The binder covered a patch of strands and adjoining loops on a SPOR domain-containing protein from Nocardiaceae, a surface where charged side chains lay among leucines and tyrosines, next to a turn of alanine and glycine. The binder was an antibody Fv. None of these designs was made or assayed, so every structure and outcome is a computed prediction.

Target sequence: MTAPTRYQFLIDGEVSDRVKAAFPELSVAPTAGGYTSLYGPVADHSAMRSIMARLDSLGLTVAELRRLPD

Starting Fv: VH: QITLKESGPTLVKPTQTLTLTCTVSGFSLTGPRDHWIRQPPGKALEWLGVIGDSGSTSYNAAFMSRLTITKDNSKNQVVLTMNNMDPVDTATYYCARPGGRTLYLVYWGQGTLVTVSS VL: DIQMTQSPSSLSASVGDRVTITCKASQDVLIDLAWYQQKPGKAPKLLIYDASNRATGVPDRFSGSGYGTDFTFTISSLQPEDIATYFCQQEHGTSWTFGQGTKLEIK

In silico complex, binder last:
Amino acid sequence: MTAPTRYQFLIDGEVSDRVKAAFPELSVAPTAGGYTSLYGPVADHSAMRSIMARLDSLGLTVAELRRLPD
Amino acid sequence: QITLKESGPTLVKPTQTLTLTCTVSGFSLTGPRDHWIRQPPGKALEWLGVIGDSGSTSYNAAFMSRLTITKDNSKNQVVLTMNNMDPVDTATYYCARPGGRTLYLVYWGQGTLVTVSS
Amino acid sequence: DIQMTQSPSSLSASVGDRVTITCKASQDVLIDLAWYQQKPGKAPKLLIYDASNRATGVPDRFSGSGYGTDFTFTISSLQPEDIATYFCQQEHGTSWTFGQGTKLEIK
């Protein structure tokens, strides 16, 4: 199995449309409880570092990072 | 270890406003989110809403017109206010909080039964 | 709103039996699903989070699986103290919703 691992990033709070646009490789889902879910395939370690760096640069707090089943 | 306890009136009349207080005590990490959930007798749980650390709120759409959640950090209290109570609002009301990094409700108060009747 | 439908609504089983409860979401909830146990007169207790992870202190006879819309909760060997109502809950949508519950009785 070589399909990319899928991850879910739970962001504390609501995110603007400009923030959503910073992650074109991820889907966005509204989440109750004051979180925003960003999820999708993350191809490799470099892609994960890129996503985390963008989150940090935008000042977003990641409440949870979850690996999704294949 | 965190303890939550609901307090407030156990009997209200129709049309009155219900105010319940959740007092949070014990060891707590930063960034708490406090929820209110209710359960009518013999029925499913209903999520009412949540207030985050910054004071931002999110409410169940079915209740948002008459529901307000606020907090008083100096007293470690979270307050539910629900206007225009009706007998169908008779339920046990719980406050609850996630555990650490999980969204899921780990800590629950014991609940308080609120009866709405003439 | 995402509706959660549990099956069955009630169930009787013997000590030692394997018990299975299912929960179906009206929309894809990924793994944003929890299972709670509620005994009469008590607050719910979290058993399973993220669809398959046991909460702290939960015996390994309790397990969960699934993703998307179809979820399963299993008690591998029913014990007398497991008499309770069990609920699933989705935490994916804009309003958290609970299943209607499954009342478990022991013969």

Numbering runs sequentially along each chain. Binder residues are marked heavy or light, and unmarked numbered residues belong to the target.

In the starting model, which served as the first baseline, heavy Arg33 formed a salt bridge with target Asp12, while light Asp32 and light Asp50 paired with Arg66. Light Leu30 rested on Tyr39, and the backbone of CDR-L3 hydrogen-bonded to Thr31 and Ala32.

Under the light Leu30Met mutation, interaction with the target was predicted to be disfavoured. The leucine, in CDR-L1, had lain against Tyr39, but the mutant could not be placed reliably on the target. Methionine is also hydrophobic, so its longer, more flexible shape may have been the difficulty. The leucine stayed.

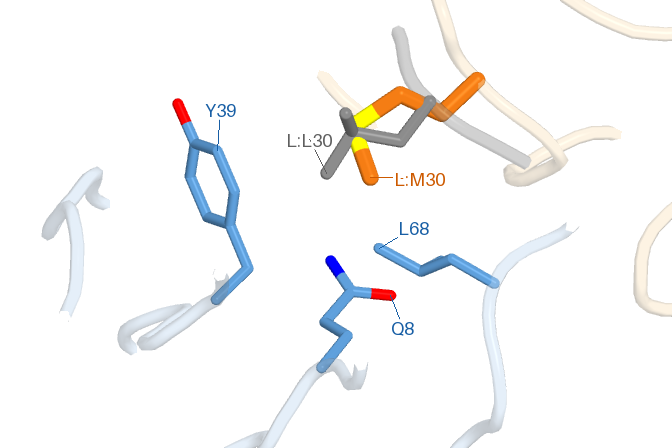
Light Leu30Met, with the old side chain in gray, the new one in orange, and target Gln8, Tyr39 and Leu68 in blue. These views use one predicted model apiece and draw its polar contacts as dashes; a bond that most other predictions lack is treated as absent in the text.

Should the binder carry heavy His35Asn + heavy Tyr104Trp + light Leu30Lys + light Ser95Ile, its affinity was expected to fall. Of the residues replaced, only light Leu30 had made substantial contact. Putting a charge at that packing site was a plausible cost, but with no dependable model of the complex and several mutations at once, the cause remained open. The mutant was dropped.

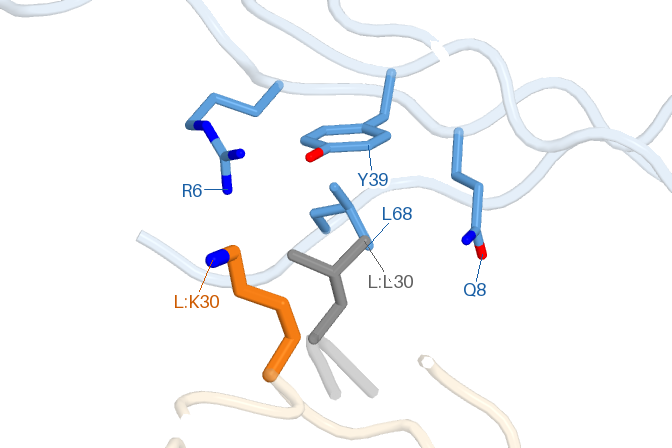
Light Leu30Lys beside target Arg6, Gln8, Tyr39 and Leu68.

In terms of predicted binding, heavy Thr102Asn + heavy Tyr104Trp left the binder on par with the baseline. Both sites lay in CDR-H3. The threonine had grazed Glu64 and the asparagine found no lasting partner, while the tryptophan just reached Arg66 where the tyrosine had held nothing steadily. Elsewhere, light Leu30 gained packing, heavy Val50 and heavy Leu103 lost some, and light His92 lost its bond to Thr31. Neither mutation was kept.

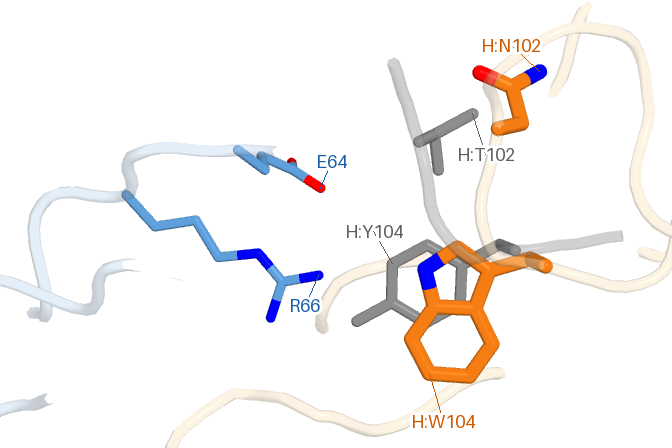
Heavy Thr102Asn + heavy Tyr104Trp with target Glu64 and Arg66.

With heavy Ser58His + light Leu30Asn + light Asp50Trp + light Gly93Thr, the computed interaction was disfavoured. The mutant replaced the leucine on Tyr39, the aspartate paired with Arg66, the glycine whose backbone bonded to Ala32, and a serine at the edge of Gly33. No trustworthy binding arrangement emerged, so the loss could not be assigned to any one of them, and the baseline stood.

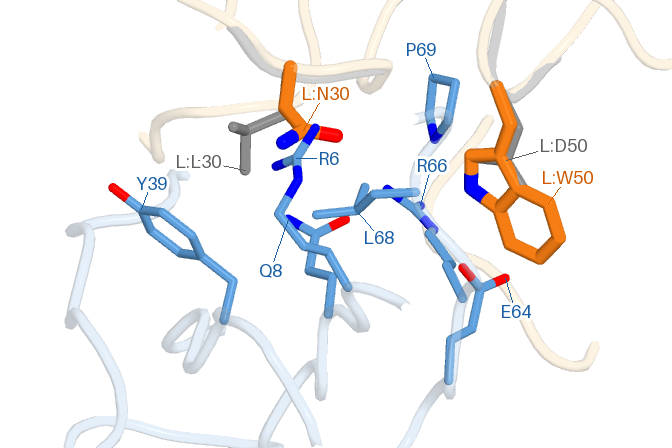
Light Asp50Trp + light Leu30Asn, laid onto the earlier design's pose, near target Gln8, Tyr39, Glu64 and Arg66.

With the binder carrying heavy Thr102Ser, affinity was predicted to hold steady. Serine skimmed Glu64 just as threonine had, suggesting that the missing methyl group did little there. The backbone bond from light His92 to Thr31 again disappeared without evident cost. The threonine was retained.

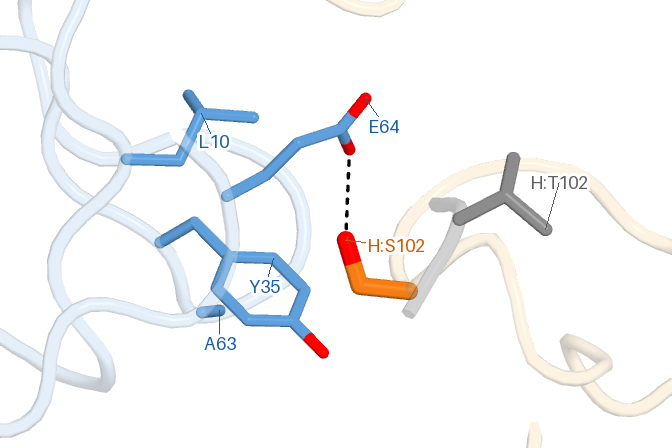
Heavy Thr102Ser near target Leu10, Tyr35, Ala63 and Glu64.

In terms of modelled binding, light His92Phe + light Gly93Asp made the binder far superior to the baseline. These CDR-L3 neighbours kept their backbone bonds to Thr31 and Ala32. The phenylalanine now also packed against Tyr39, and the aspartate added a backbone bond to Thr31. Further off, heavy Ser58 bonded to the Gly33 backbone, heavy Val50 reached Ala32, and light Leu30 reached Leu68. A nonpolar ring suits a tyrosine surface, and replacing glycine can stiffen a loop, so either mutation may have helped. The pair became the new baseline.

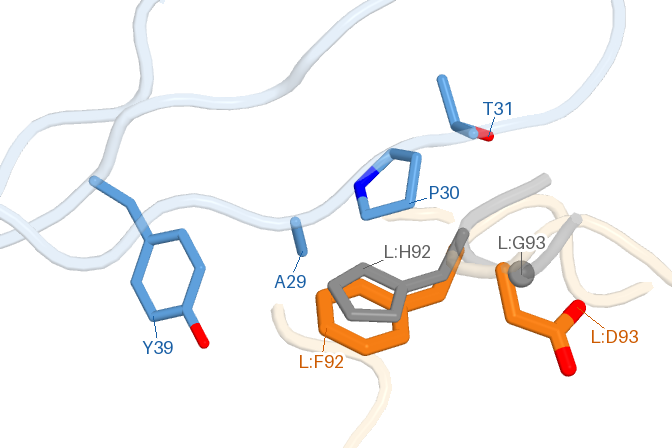
Light His92Phe + light Gly93Asp with target Ala29, Pro30, Thr31 and Tyr39.

Under heavy Tyr104Arg, interaction with the target was predicted to be favoured. The tyrosine had only brushed Arg66, whereas the arginine formed a salt bridge with Glu64. Heavy Arg101 also gained a salt bridge with Asp12, although heavy Arg33 lost its hydrogen bond to Tyr35. Tryptophan at this site had brought no gain in earlier combinations, so charge probably mattered more than bulk. The arginine was carried forward.

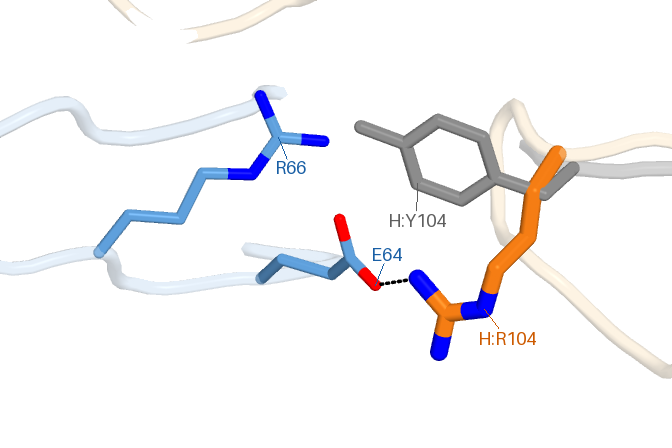
Heavy Tyr104Arg beside target Glu64 and Arg66.

Should this newer baseline carry light Leu30Met, its affinity was expected to fall sharply. Leucine by now lay against Gln8, Tyr39 and Leu68, and methionine let go of Leu68. Light Phe92 lost contact with Ala29, heavy Ser58 lost its bond to Gly33, and heavy Arg104 came close to the like-charged Arg66, though light Tyr67 gained packing on Arg6. A poorer local fit may thus have shifted the wider interface. The mutation was discarded.

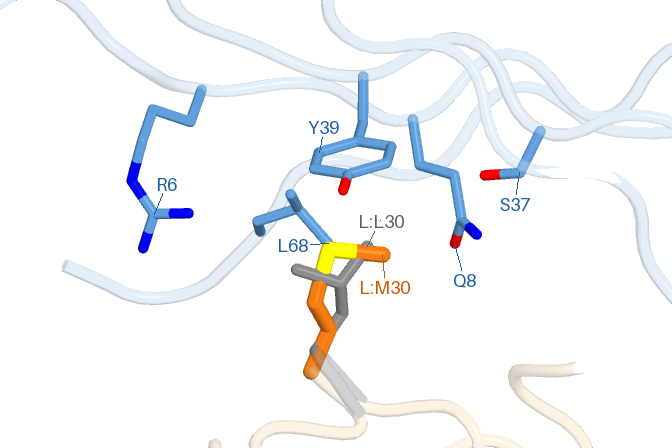
Light Leu30Met among target Arg6, Gln8, Ser37, Tyr39 and Leu68.

As far as predicted binding went, light Leu30Val + light Asp93Glu made the binder far inferior to the baseline. The mutant had no reliable placement from which to read contacts. Valine might have been too short to span Gln8, Tyr39 and Leu68, or glutamate might have unsettled the backbone that bonded to Thr31 and Ala32. Both looked conservative, and neither was adopted.

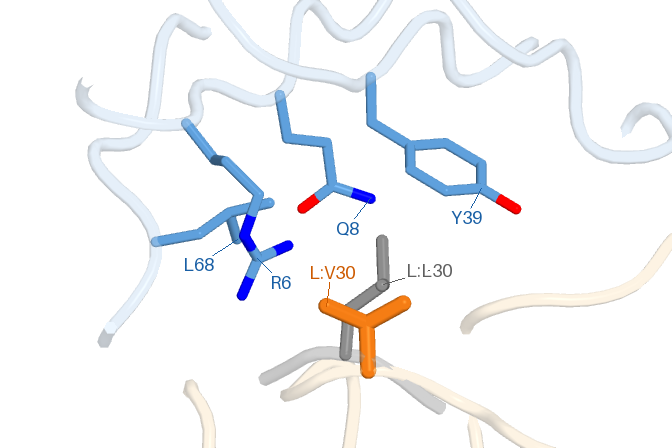
Light Leu30Val with target Arg6, Gln8, Tyr39 and Leu68.

In the heavy Ser58Thr + heavy Arg101Leu + light Glu91Gln + light Asp93Gly mutant, the modelled interaction was disfavoured. Heavy Leu101 traded the salt bridge with Asp12 for packing on Ala63, and heavy Thr58 gave up the serine's contact with Ala32 and its bond to Gly33. Both light positions kept their backbone bonds. This pointed towards the heavy mutations without proving them responsible, and the baseline was unchanged.

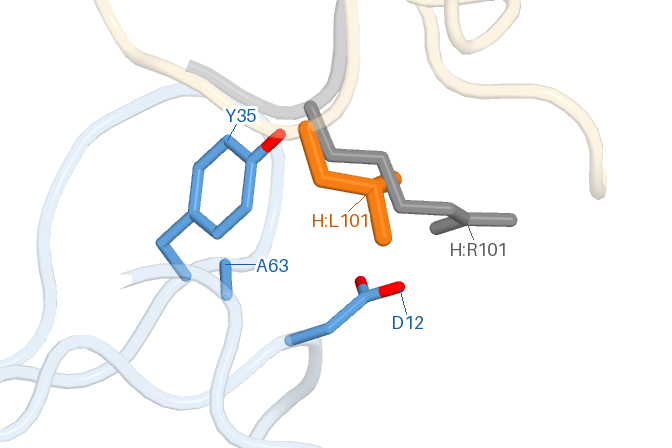
Heavy Arg101Leu near target Asp12, Tyr35 and Ala63.

With heavy Arg104Tyr + light Asp93Tyr in the binder, computed affinity fell steeply. The first removed the charge that had paired with Glu64, and the second put a large ring on the loop running along Thr31 and Ala32. The complex was too uncertain to show what either tyrosine did, and the mutant was set aside.

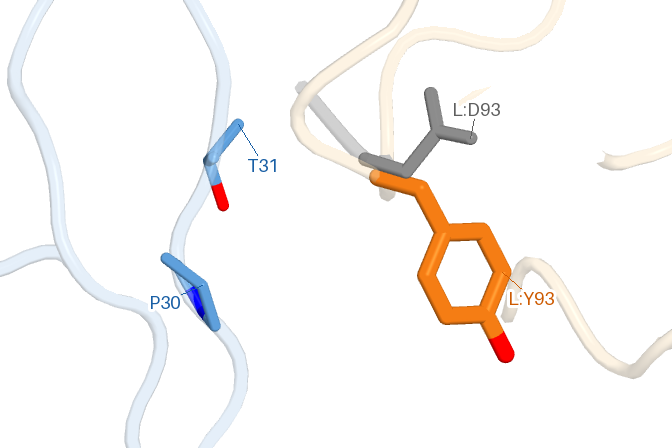
Light Asp93Tyr beside target Pro30 and Thr31.

In terms of expected binding, heavy Thr102His + light Asp50Tyr put the binder level with the baseline. In CDR-L2, the tyrosine gave up the salt bridge with Arg66 but packed on both Arg66 and Glu64, and it replaced a repulsion from Glu64 with a hydrogen bond. The histidine exchanged packing on Glu64 for a backbone bond to Tyr35. These changes may have offset one another. Light Leu30 also slipped off Gln8 and Leu68, so the lost Leu68 contact alone was unlikely to explain the earlier methionine result. The baseline was kept.

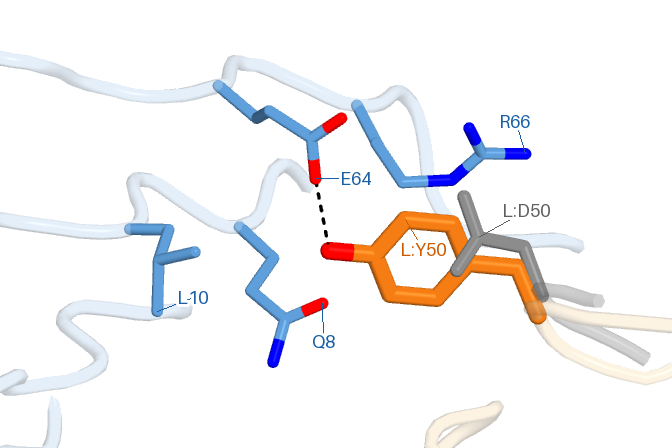
Light Asp50Tyr with target Gln8, Leu10, Glu64 and Arg66.

Under heavy Ser56Thr, the interaction was predicted to be essentially unaffected. This CDR-H2 serine had made only glancing contact with Gly33 and Gly34, and threonine was similarly peripheral at Glu14 and Gly34. An extra methyl group at the rim apparently mattered little, and it was not carried forward.

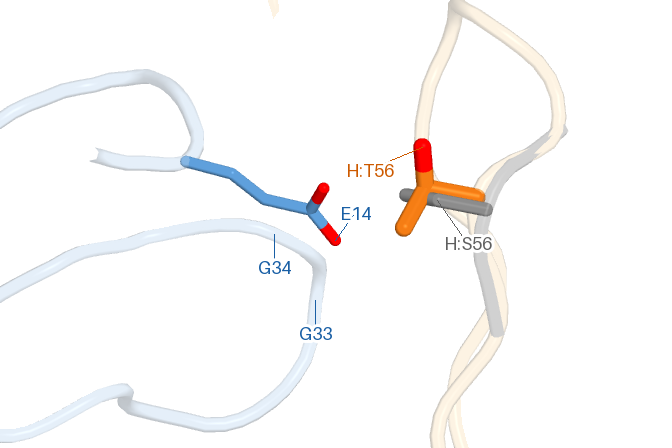
Heavy Ser56Thr near target Glu14, Gly33 and Gly34.

Should the binder carry heavy Arg33Phe + heavy Arg101Glu, its affinity was predicted to drop greatly. Both arginines, in CDR-H1 and CDR-H3, had formed salt bridges with Asp12. The phenylalanine merely lay against Gly33 and Gly34, and the glutamate brought negative charge close to Glu64. Heavy Val50 and heavy Ser58 also lost contacts with the turn, and heavy Arg104 approached Arg66. Removing positive charge opposite an acidic region was the likely cause, though the two mutations were not separated. Both arginines stayed.

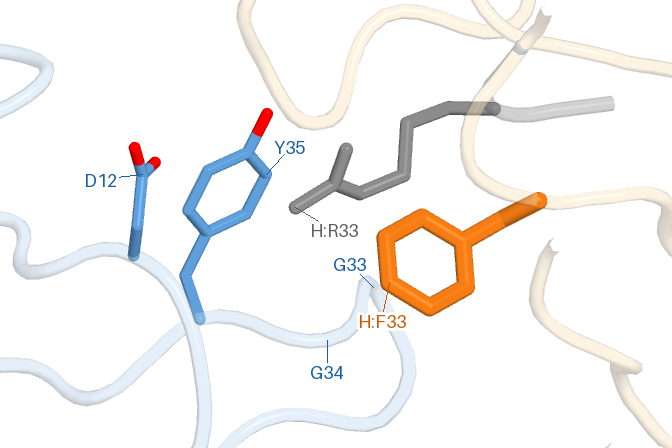
Heavy Arg33Phe with target Asp12, Gly33, Gly34 and Tyr35.

In terms of computed binding, heavy Gly52Gln + heavy Ser58Asp + light Glu91Gln + light Thr94Val made the binder superior to the baseline. In CDR-H2, heavy Gln52 packed against Gly33, which the glycine had scarcely reached, and heavy Asp58 kept the bond to the Gly33 backbone while losing contact with Ala32. In CDR-L3, light Gln91 retained the backbone bond to Thr31, and light Val94 covered Pro30 and Thr31 as threonine had. Fuller packing around the turn and a less polar surface against the proline could both have contributed, but no mutation was isolated. All four were kept.

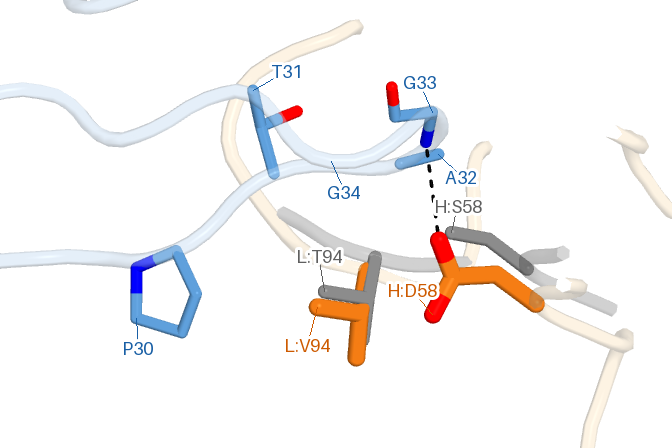
Heavy Ser58Asp + light Thr94Val along target Pro30, Thr31, Ala32, Gly33 and Gly34.

That mutant was the best design overall, with a confidently modelled interface and predicted binding far better than at the start. It carried heavy Gly52Gln + Ser58Asp + Tyr104Arg and light Glu91Gln + His92Phe + Gly93Asp + Thr94Val.

Final Fv: VH: QITLKESGPTLVKPTQTLTLTCTVSGFSLTGPRDHWIRQPPGKALEWLGVIQDSGSTDYNAAFMSRLTITKDNSKNQVVLTMNNMDPVDTATYYCARPGGRTLRLVYWGQGTLVTVSS VL: DIQMTQSPSSLSASVGDRVTITCKASQDVLIDLAWYQQKPGKAPKLLIYDASNRATGVPDRFSGSGYGTDFTFTISSLQPEDIATYFCQQQFDVSWTFGQGTKLEIK

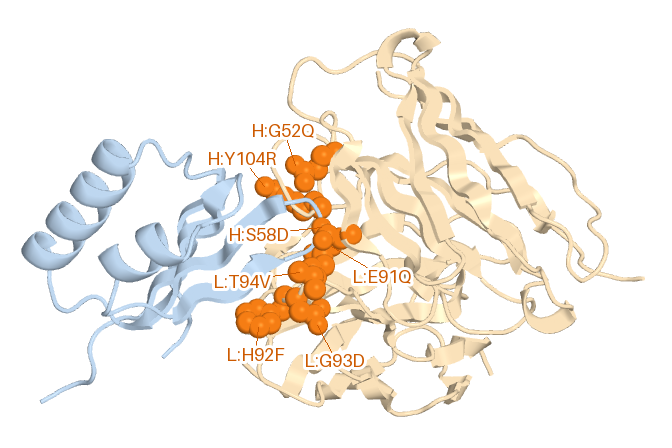
The whole final complex, with the target in pale blue, the binder in pale orange and the side chains that differ from the start as orange spheres.

The predictions favoured a binder that matched the target's charges locally, with heavy Arg33 and heavy Arg101 facing Asp12, and heavy Arg104 facing Glu64. Light Asp32 and light Asp50 answered Arg66, although tyrosine was tolerated at light 50 in one pairing. Around Tyr39 they favoured nonpolar side chains of a particular shape, leucine at light 30 and phenylalanine at light 92, the latter together with aspartate at light 93. Along Pro30 to Gly33, the preferred designs used CDR-L3 backbone bonds and close packing, with serine or aspartate at heavy 58 bonding to the target backbone. Heavy 56 and heavy 102 tolerated the changes tried but offered no gain.

The clearest thing to avoid was methionine at light 30, and every combination that replaced this leucine also lowered predicted binding. On the evidence of combined mutations, the predictions likewise argued against removing the heavy-chain arginines opposite Asp12 and Glu64, or exchanging light Asp93 once it was in place.